Student: What is the target, and where does the binder sit on it?

Tutor: It is a DUF4148 domain-containing protein from Moraxella. The site combines strand, loop and helix, and presents tyrosines, aspartates and small polar residues. The structures and binding effects here are all predictions, with none of the binders made or assayed.

Student: The target's sequence is: MKKLLLASLLTMASSSAFAYCSYSTYISDDDKYNSSGSYLAGSVSKASAAAILRQNRVYSGSTECGLHNTSNRAKFEAKVRKSNISSATIRNIVRGNPYVTVVIHNSHVEVY

The starting design, a 71-residue minibinder, is: SKADEDAIKKHMSALRKSTTVEQVKANYLLAFAALLKAKISSSGDSVLVPRYEHRIRRLEGLYDAKLAEAQ

Computed backbone of the complex, before any changes:
């Protein structure tokens, strides 16, 4: 796994398939609805947590890890769904409003 | 506060349901006012203030998406 040297390099690298990058964020209740108003937190599941983490990146000025791009957000959600995320973290994202760190690797995502 | 959160929830929901440019702009302004009021009411809280600032950026993203849909 390649390490990125700078935040701007992380942003540029995240436009490629093999970027490694991270960010920290607050999960708000606003993130639990998609843009059409559908509720994302109906069950405590990795699928719900992935949708919420994806929705969390839909904001003005978001550039972290290329997640301002709709296609990249879809790929990110799919990667989260395949990742090993603890049950406690999943529950906190779905039910609570945690401050989390997201680390994106080529094949998986870590969430703390 | 609970009242602030109820207002935010109401106006965000109305924005998500908006279909015309006029509705989108009106509900955006109401949601923004509610979030700004909540941020001001939380002045000095090093946890809540950044959270409201994040939620305002989220609102701006939602506004852009809804405005594009309405046009």
């Amino acid at each position: 796994m390649k390490k990125l040297l700078l935040a701007s390099l992380l942003t540029m690298a995240s436009s490629s398939a093999f970027a490694y990058c991270s960010y920290s964020t607050y999960i708000s209740d606003d993130d639990k609805y998609n843009s059409s108003g559908s509720y994302l937190a109906g069950s405590v599941s990795k699928a719900s947590a992935a949708a919420i983490l994806r929705q969390n990146r839909v904001y003005s000025g978001s550039t972290e890890c290329g997640l301002h791009n709709t296609s990249n957000r879809a790929k990110f959600e799919a990667k989260v769904r395949k990742s090993n995320i603890s049950s406690a973290t999943i529950r906190n994202i779905v039910r609570g409003n945690p401050y989390v760190t997201v680390v994106i690797h080529n094949s998986h995502v870590e969430v703390y | 506060s609970k009242a602030d959160e109820d207002a935010i929830k109401k106006h965000m929901s109305a924005l998500r349901k908006s279909t015309t440019v006029e509705q989108v702009k009106a509900n955006y302004l109401l949601a923004f006012a509610a979030l700004l009021k909540a941020k001001i009411s939380s002045s000095g809280d090093s946890v809540l203030v950044p959270r409201y600032e994040h939620r305002i950026r989220r609102l701006e993203g939602l506004y852009d998406a809804k405005l594009a849909e309405a046009q």

Each step alters the reference, meaning the best design so far. The first change is R57T, in the binder's helix 3. The arginine lies against target Y59, and its backbone hydrogen-bonds to that of target S60. What happens?

Tutor: Threonine is predicted to diminish binding sharply. The variant has no reliable placement on the target, so its contacts cannot be read. A short, beta-branched side chain may both lose the reach to Y59 and suit the helix poorly.

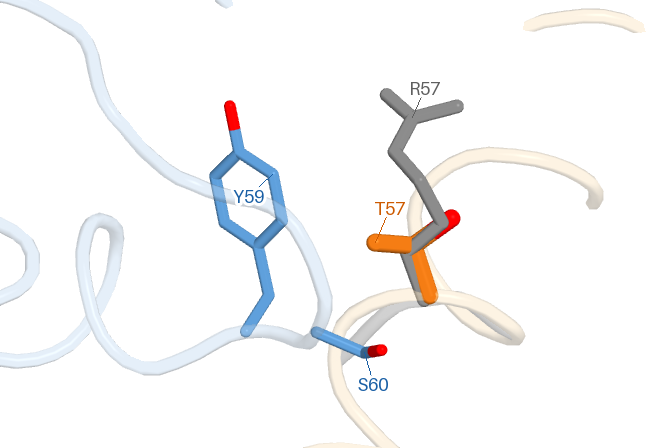
R57T beside target Y59 and S60, with the old side chain gray, the new one orange and target residues blue. Dashes in these pictures mark polar contacts in a single prediction; the discussion ignores those that don't recur across predictions.

Student: What about R51V, R55M and R57L together? Binder R51 touches target Y26, while binder R55 touches target Y26 and S28 and forms a salt bridge with D30. Binder R57 sits as before.

Tutor: Predicted binding is greatly diminished, and no convincing arrangement emerges. Hydrophobic replacements cannot keep the salt bridge, which may matter, but no single change can be blamed.

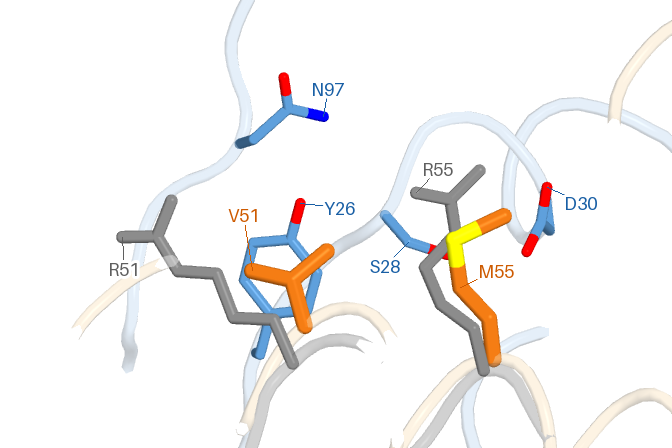
R55M and R51V with target Y26, S28, D30 and N97.

Student: The next step combines R16V, R55H and R58K. In helix 1, binder R16 rests on target Y33 and G37 and hydrogen-bonds to D30's backbone. Binder R55 pairs with target D30. Binder R58 pairs with target D31, touches Q55 and bonds to the backbones of D30 and V58.

Tutor: This set is predicted to diminish binding severely, leaving the binder's position uncertain. Disturbing three arginines around an acidic patch probably costs too much, though their shares cannot be separated. The starting design remains the reference.

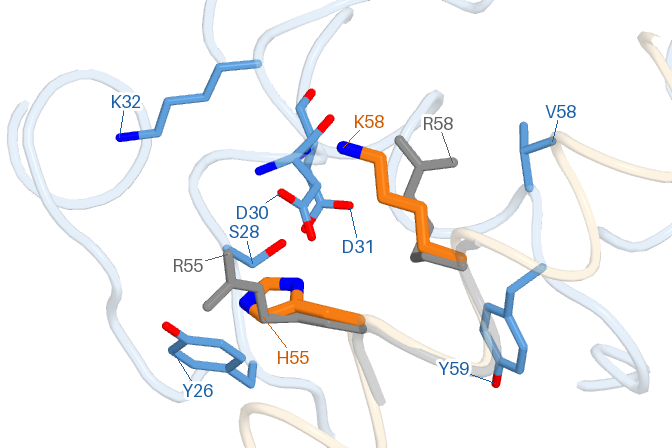
R58K and R55H with target Y26, S28, D30, D31, K32, V58 and Y59.

Student: And A65I? That alanine in helix 3 makes no consistent contact with the target.

Tutor: It is predicted to boost binding greatly. Isoleucine reaches target V58. Binder R16 also gains contact with target S35, and binder R58 with target N56 and V58. The larger hydrophobic side chain likely covers surface that alanine cannot reach, helping the helix settle. This variant becomes the reference.

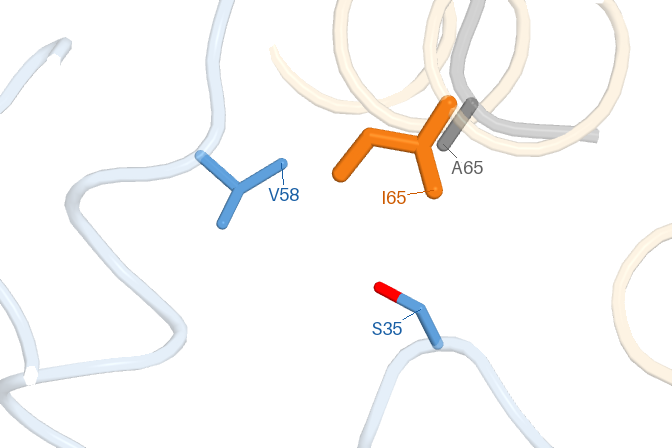
A65I with target S35 and V58.

Student: With I65 in place, what does R51E do? The arginine lies against target Y26.

Tutor: Binding is predicted to diminish steeply, so the change is dropped. Glutamate still touches Y26, and the contacts do not explain the loss.

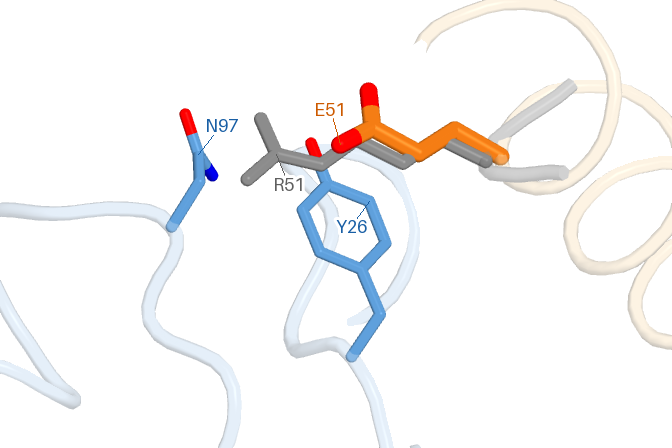
R51E with target Y26 and N97.

Student: How about R55K? In this reference, the arginine touches target S28 and forms its salt bridge with D30.

Tutor: The swap is predicted to diminish binding heavily, with no dependable bound structure. Lysine keeps the positive charge, so the position seems to need arginine's reach or its flat guanidinium group, which can meet a carboxylate with paired hydrogen bonds.

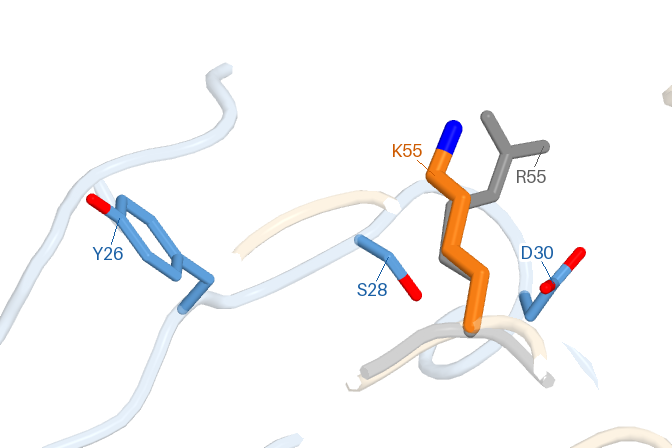
R55K with target Y26, S28 and D30.

Student: Next come R51E, H54E and R58K together. Binder R51 touches target Y26, and binder H54 only grazes target T25, Y26 and N56. Binder R58 pairs with target D31, lies along Q55, N56, V58 and Y59, and bonds to the backbones of Q55 and V58.

Tutor: The combination is predicted to boost binding, and all three changes enter the reference. Binder E51 hydrogen-bonds to target Y26 and touches Y99, while binder E54 just brushes target T25 and Y26. Binder K58 keeps the salt bridge with target D31 and the contact with Y59, but now hydrogen-bonds to S28 and the backbone of Y26.

Student: Yet R51E and R58K both appear in earlier losses. How does that fit?

Tutor: Their effects apparently depend on their neighbours. Lysine's new bonds may seat the helix so that the glutamate can engage target Y26, but none of the three can be credited alone.

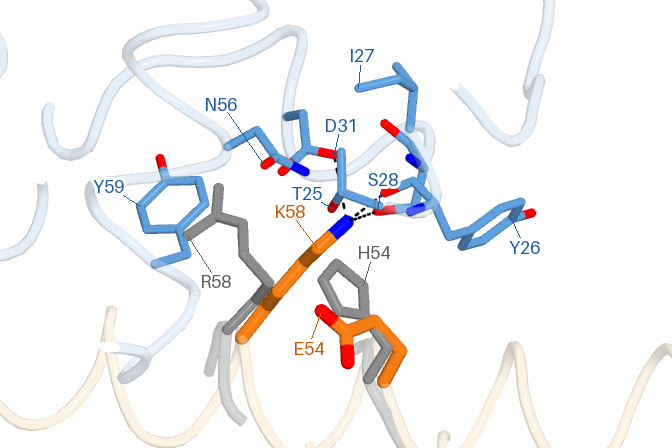
R58K and H54E with target T25, Y26, I27, S28, D31, N56 and Y59.

Student: Then E51Y replaces the glutamate that bonds to target Y26 and touches Y99. What follows?

Tutor: A boost in binding is predicted, and Y51 is carried forward. The tyrosine rests against target Y26, S28 and N97. Binder E54 now also lies against target T25 and Y26 and hydrogen-bonds to Y26's backbone. The broad ring plausibly fits this surface better and draws the adjacent helical turn closer.

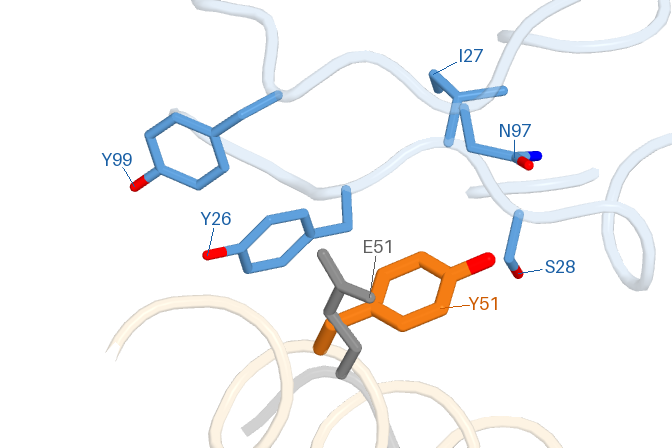
E51Y with target Y26, I27, S28, N97 and Y99.

Student: What about K58S? The lysine links to target Y26, S28 and D31 and touches Y59.

Tutor: Serine is predicted to diminish binding substantially. It keeps only the Y59 contact. Binder E54 also loses its packing against target T25, and binder I65 its contact with target Y59. Serine is uncharged and probably too short to join the polar network, whose loss seems to loosen the helix on both sides.

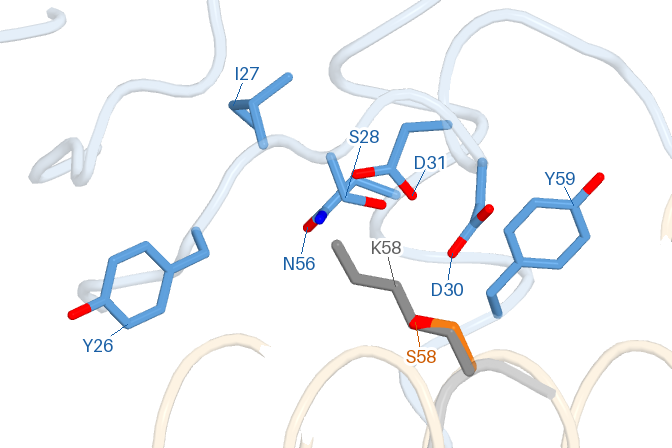
K58S with target Y26, I27, S28, D30, D31, N56 and Y59.

Student: Over in helix 1, binder M12 leans on target D30. How does M12E fare?

Tutor: Modelled binding is strongly diminished. The glutamate puts a negative charge close to D30, so repulsion likely replaces the neutral contact that methionine provides.

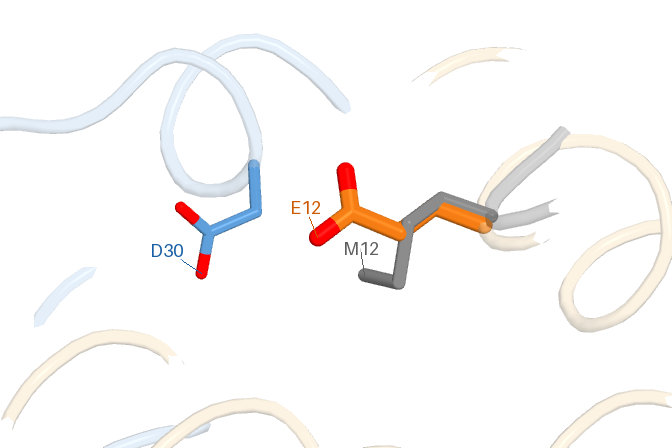
M12E with target D30.

Student: And R55P, at the arginine that touches target S28 and pairs with D30?

Tutor: It is predicted to diminish binding drastically, and the binder cannot be placed with confidence. Proline cannot form the salt bridge. It also lacks the backbone NH that a helix uses for hydrogen bonding, so it may distort helix 3.

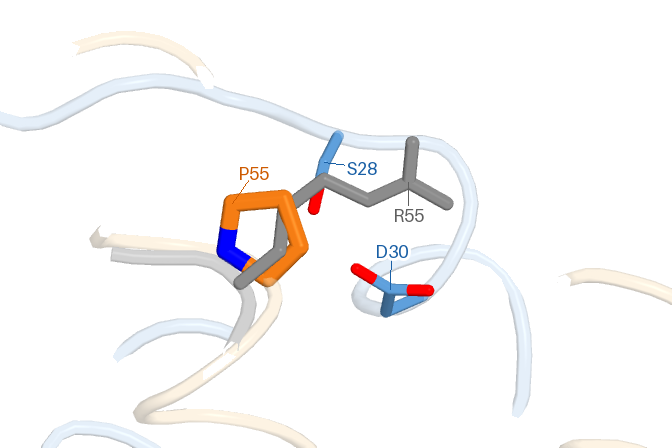
R55P with target S28 and D30.

Student: What does R16A do? That arginine currently lies across target Y33, S35 and G37.

Tutor: The prediction is for greatly diminished binding, without a trustworthy bound arrangement. Alanine suits a helix, so the likelier cause is losing the long side chain that stretches to this target loop.

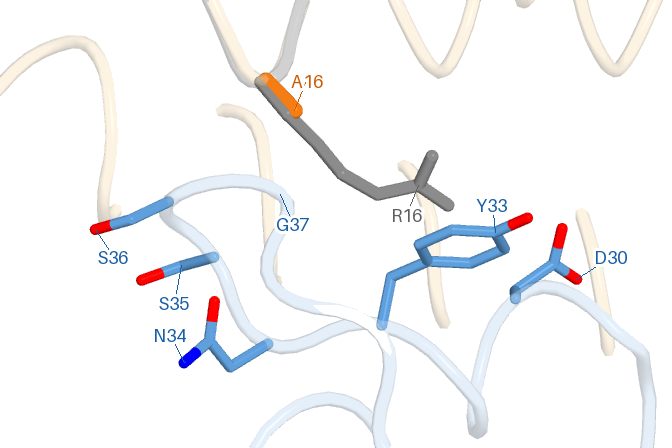
R16A with target D30, Y33, N34, S35, S36 and G37.

Student: Binder K66 hydrogen-bonds to the backbone of target S35. What about K66Q?

Tutor: Predicted binding is essentially unchanged, and the reference keeps K66. Glutamine makes the same bond, suggesting that the charge is dispensable here. Binder R16 gains bonds to the backbones of target D30 and N34, and binder I65 touches target S35, with no evident net benefit.

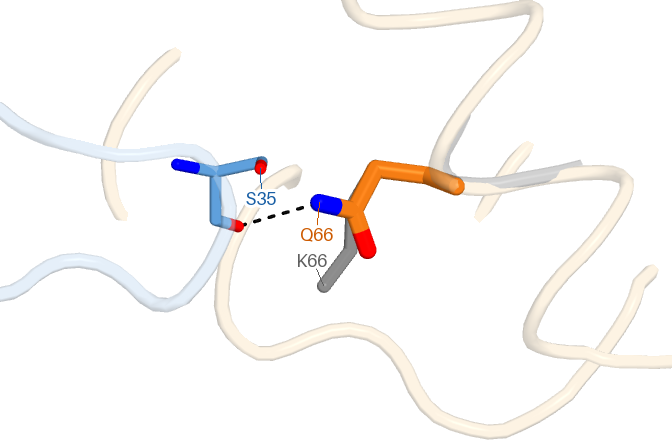
K66Q with target S35.

Student: How does Y51I go? The tyrosine touches target Y26, S28 and N97.

Tutor: Isoleucine is predicted to diminish binding sharply. It touches only Y26, and binder E54 loses its packing against target T25 and Y26, along with its bond to Y26's backbone. Binder R16 gains a bond to target D30's backbone, which does not compensate. A compact, branched side chain probably cannot span the surface that the ring covers.

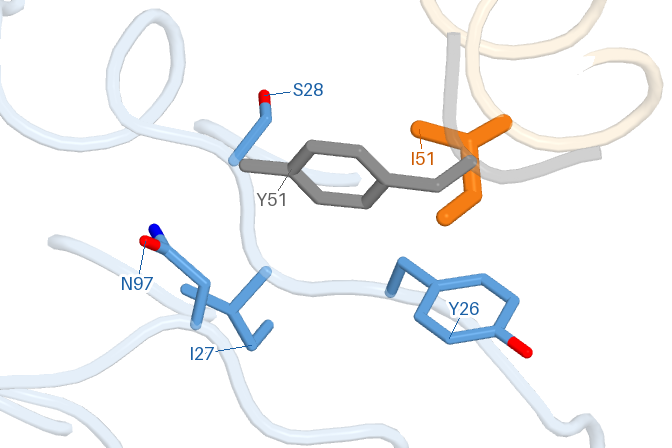
Y51I with target Y26, I27, S28 and N97.

Student: What does R55K do in the present reference? The arginine still touches target S28 and pairs with D30.

Tutor: Once more, binding is predicted to diminish severely, with no clear placement. The preference for arginine survives the changes at binder positions 51, 54 and 58, which supports the idea that its geometry matters.

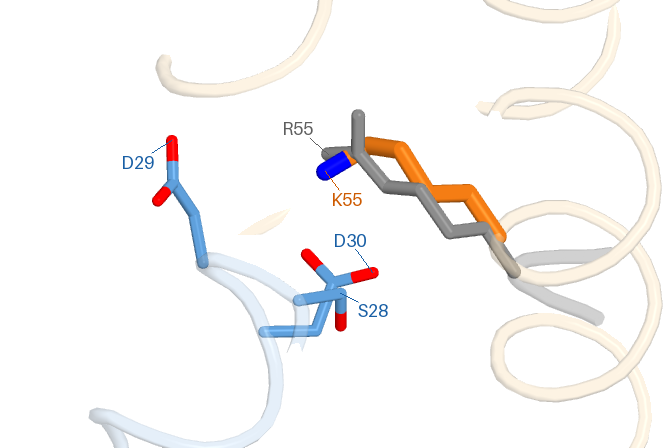
R55K with target S28, D29 and D30.

Student: And Y51H, replacing the tyrosine that lies against target Y26, S28 and N97?

Tutor: Histidine is predicted to diminish binding by a wide margin, and it retains only Y26. Binder E54 loses its packing against that residue, binder K58 its bond to that backbone, and binder R16 its contact with target S35. New contacts appear: binder V47 with target Y26, binder R16 with target D30's backbone, and a salt bridge from binder E54 to the target's R57. The smaller ring may let the interface shift into a poorer fit.

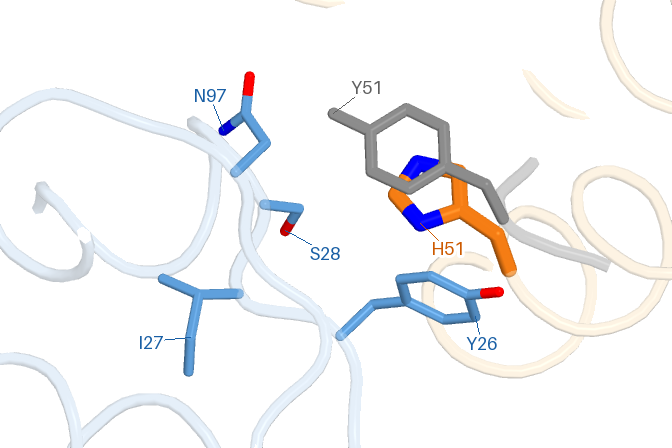
Y51H with target Y26, I27, S28 and N97.

Student: Which design comes out best overall?

Tutor: The one carrying R51Y, H54E, R58K and A65I. It is predicted to bind far better than the start, with a confidently modelled interface. Its sequence is: SKADEDAIKKHMSALRKSTTVEQVKANYLLAFAALLKAKISSSGDSVLVPYYEERIRKLEGLYDIKLAEAQ

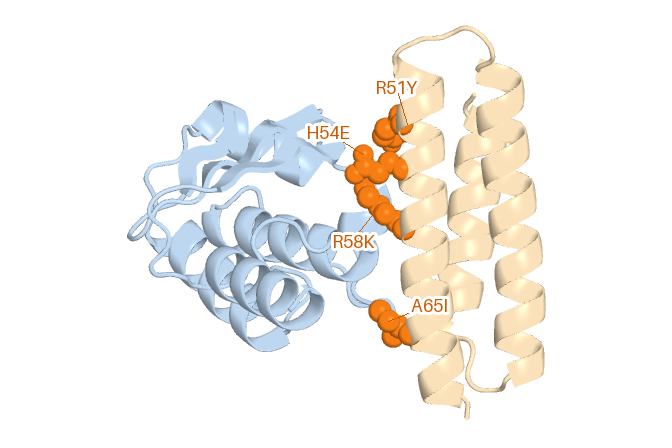
The final complex, with the target pale blue, the binder pale orange and the side chains that differ from the start as orange spheres.

Student: So what does this target want from a binder?

Tutor: The predictions favor a helix that presents positive side chains to the target's aspartates: arginine at binder position 55 for target D30, and, in this setting, lysine at 58 for target D31, S28 and the Y26 backbone. On one side, they favor tyrosine at binder position 51 across target Y26, S28 and N97, with binder E54 hydrogen-bonding to the target's strand. On the other, they favor hydrophobic bulk at binder position 65, where isoleucine joins binder L62 against target Y59. Helix 1 contributes a neutral M12 against target D30 and a long R16 over the loop from target Y33 to G37.

Binder position 66 accepts either lysine or glutamine. The predictions disfavor a negative charge at binder position 12, short side chains at 16 or 58, isoleucine or histidine at 51, and, judging from the starting design, threonine at 57. At 55, they disfavor proline and even lysine, so matching the charge alone appears insufficient.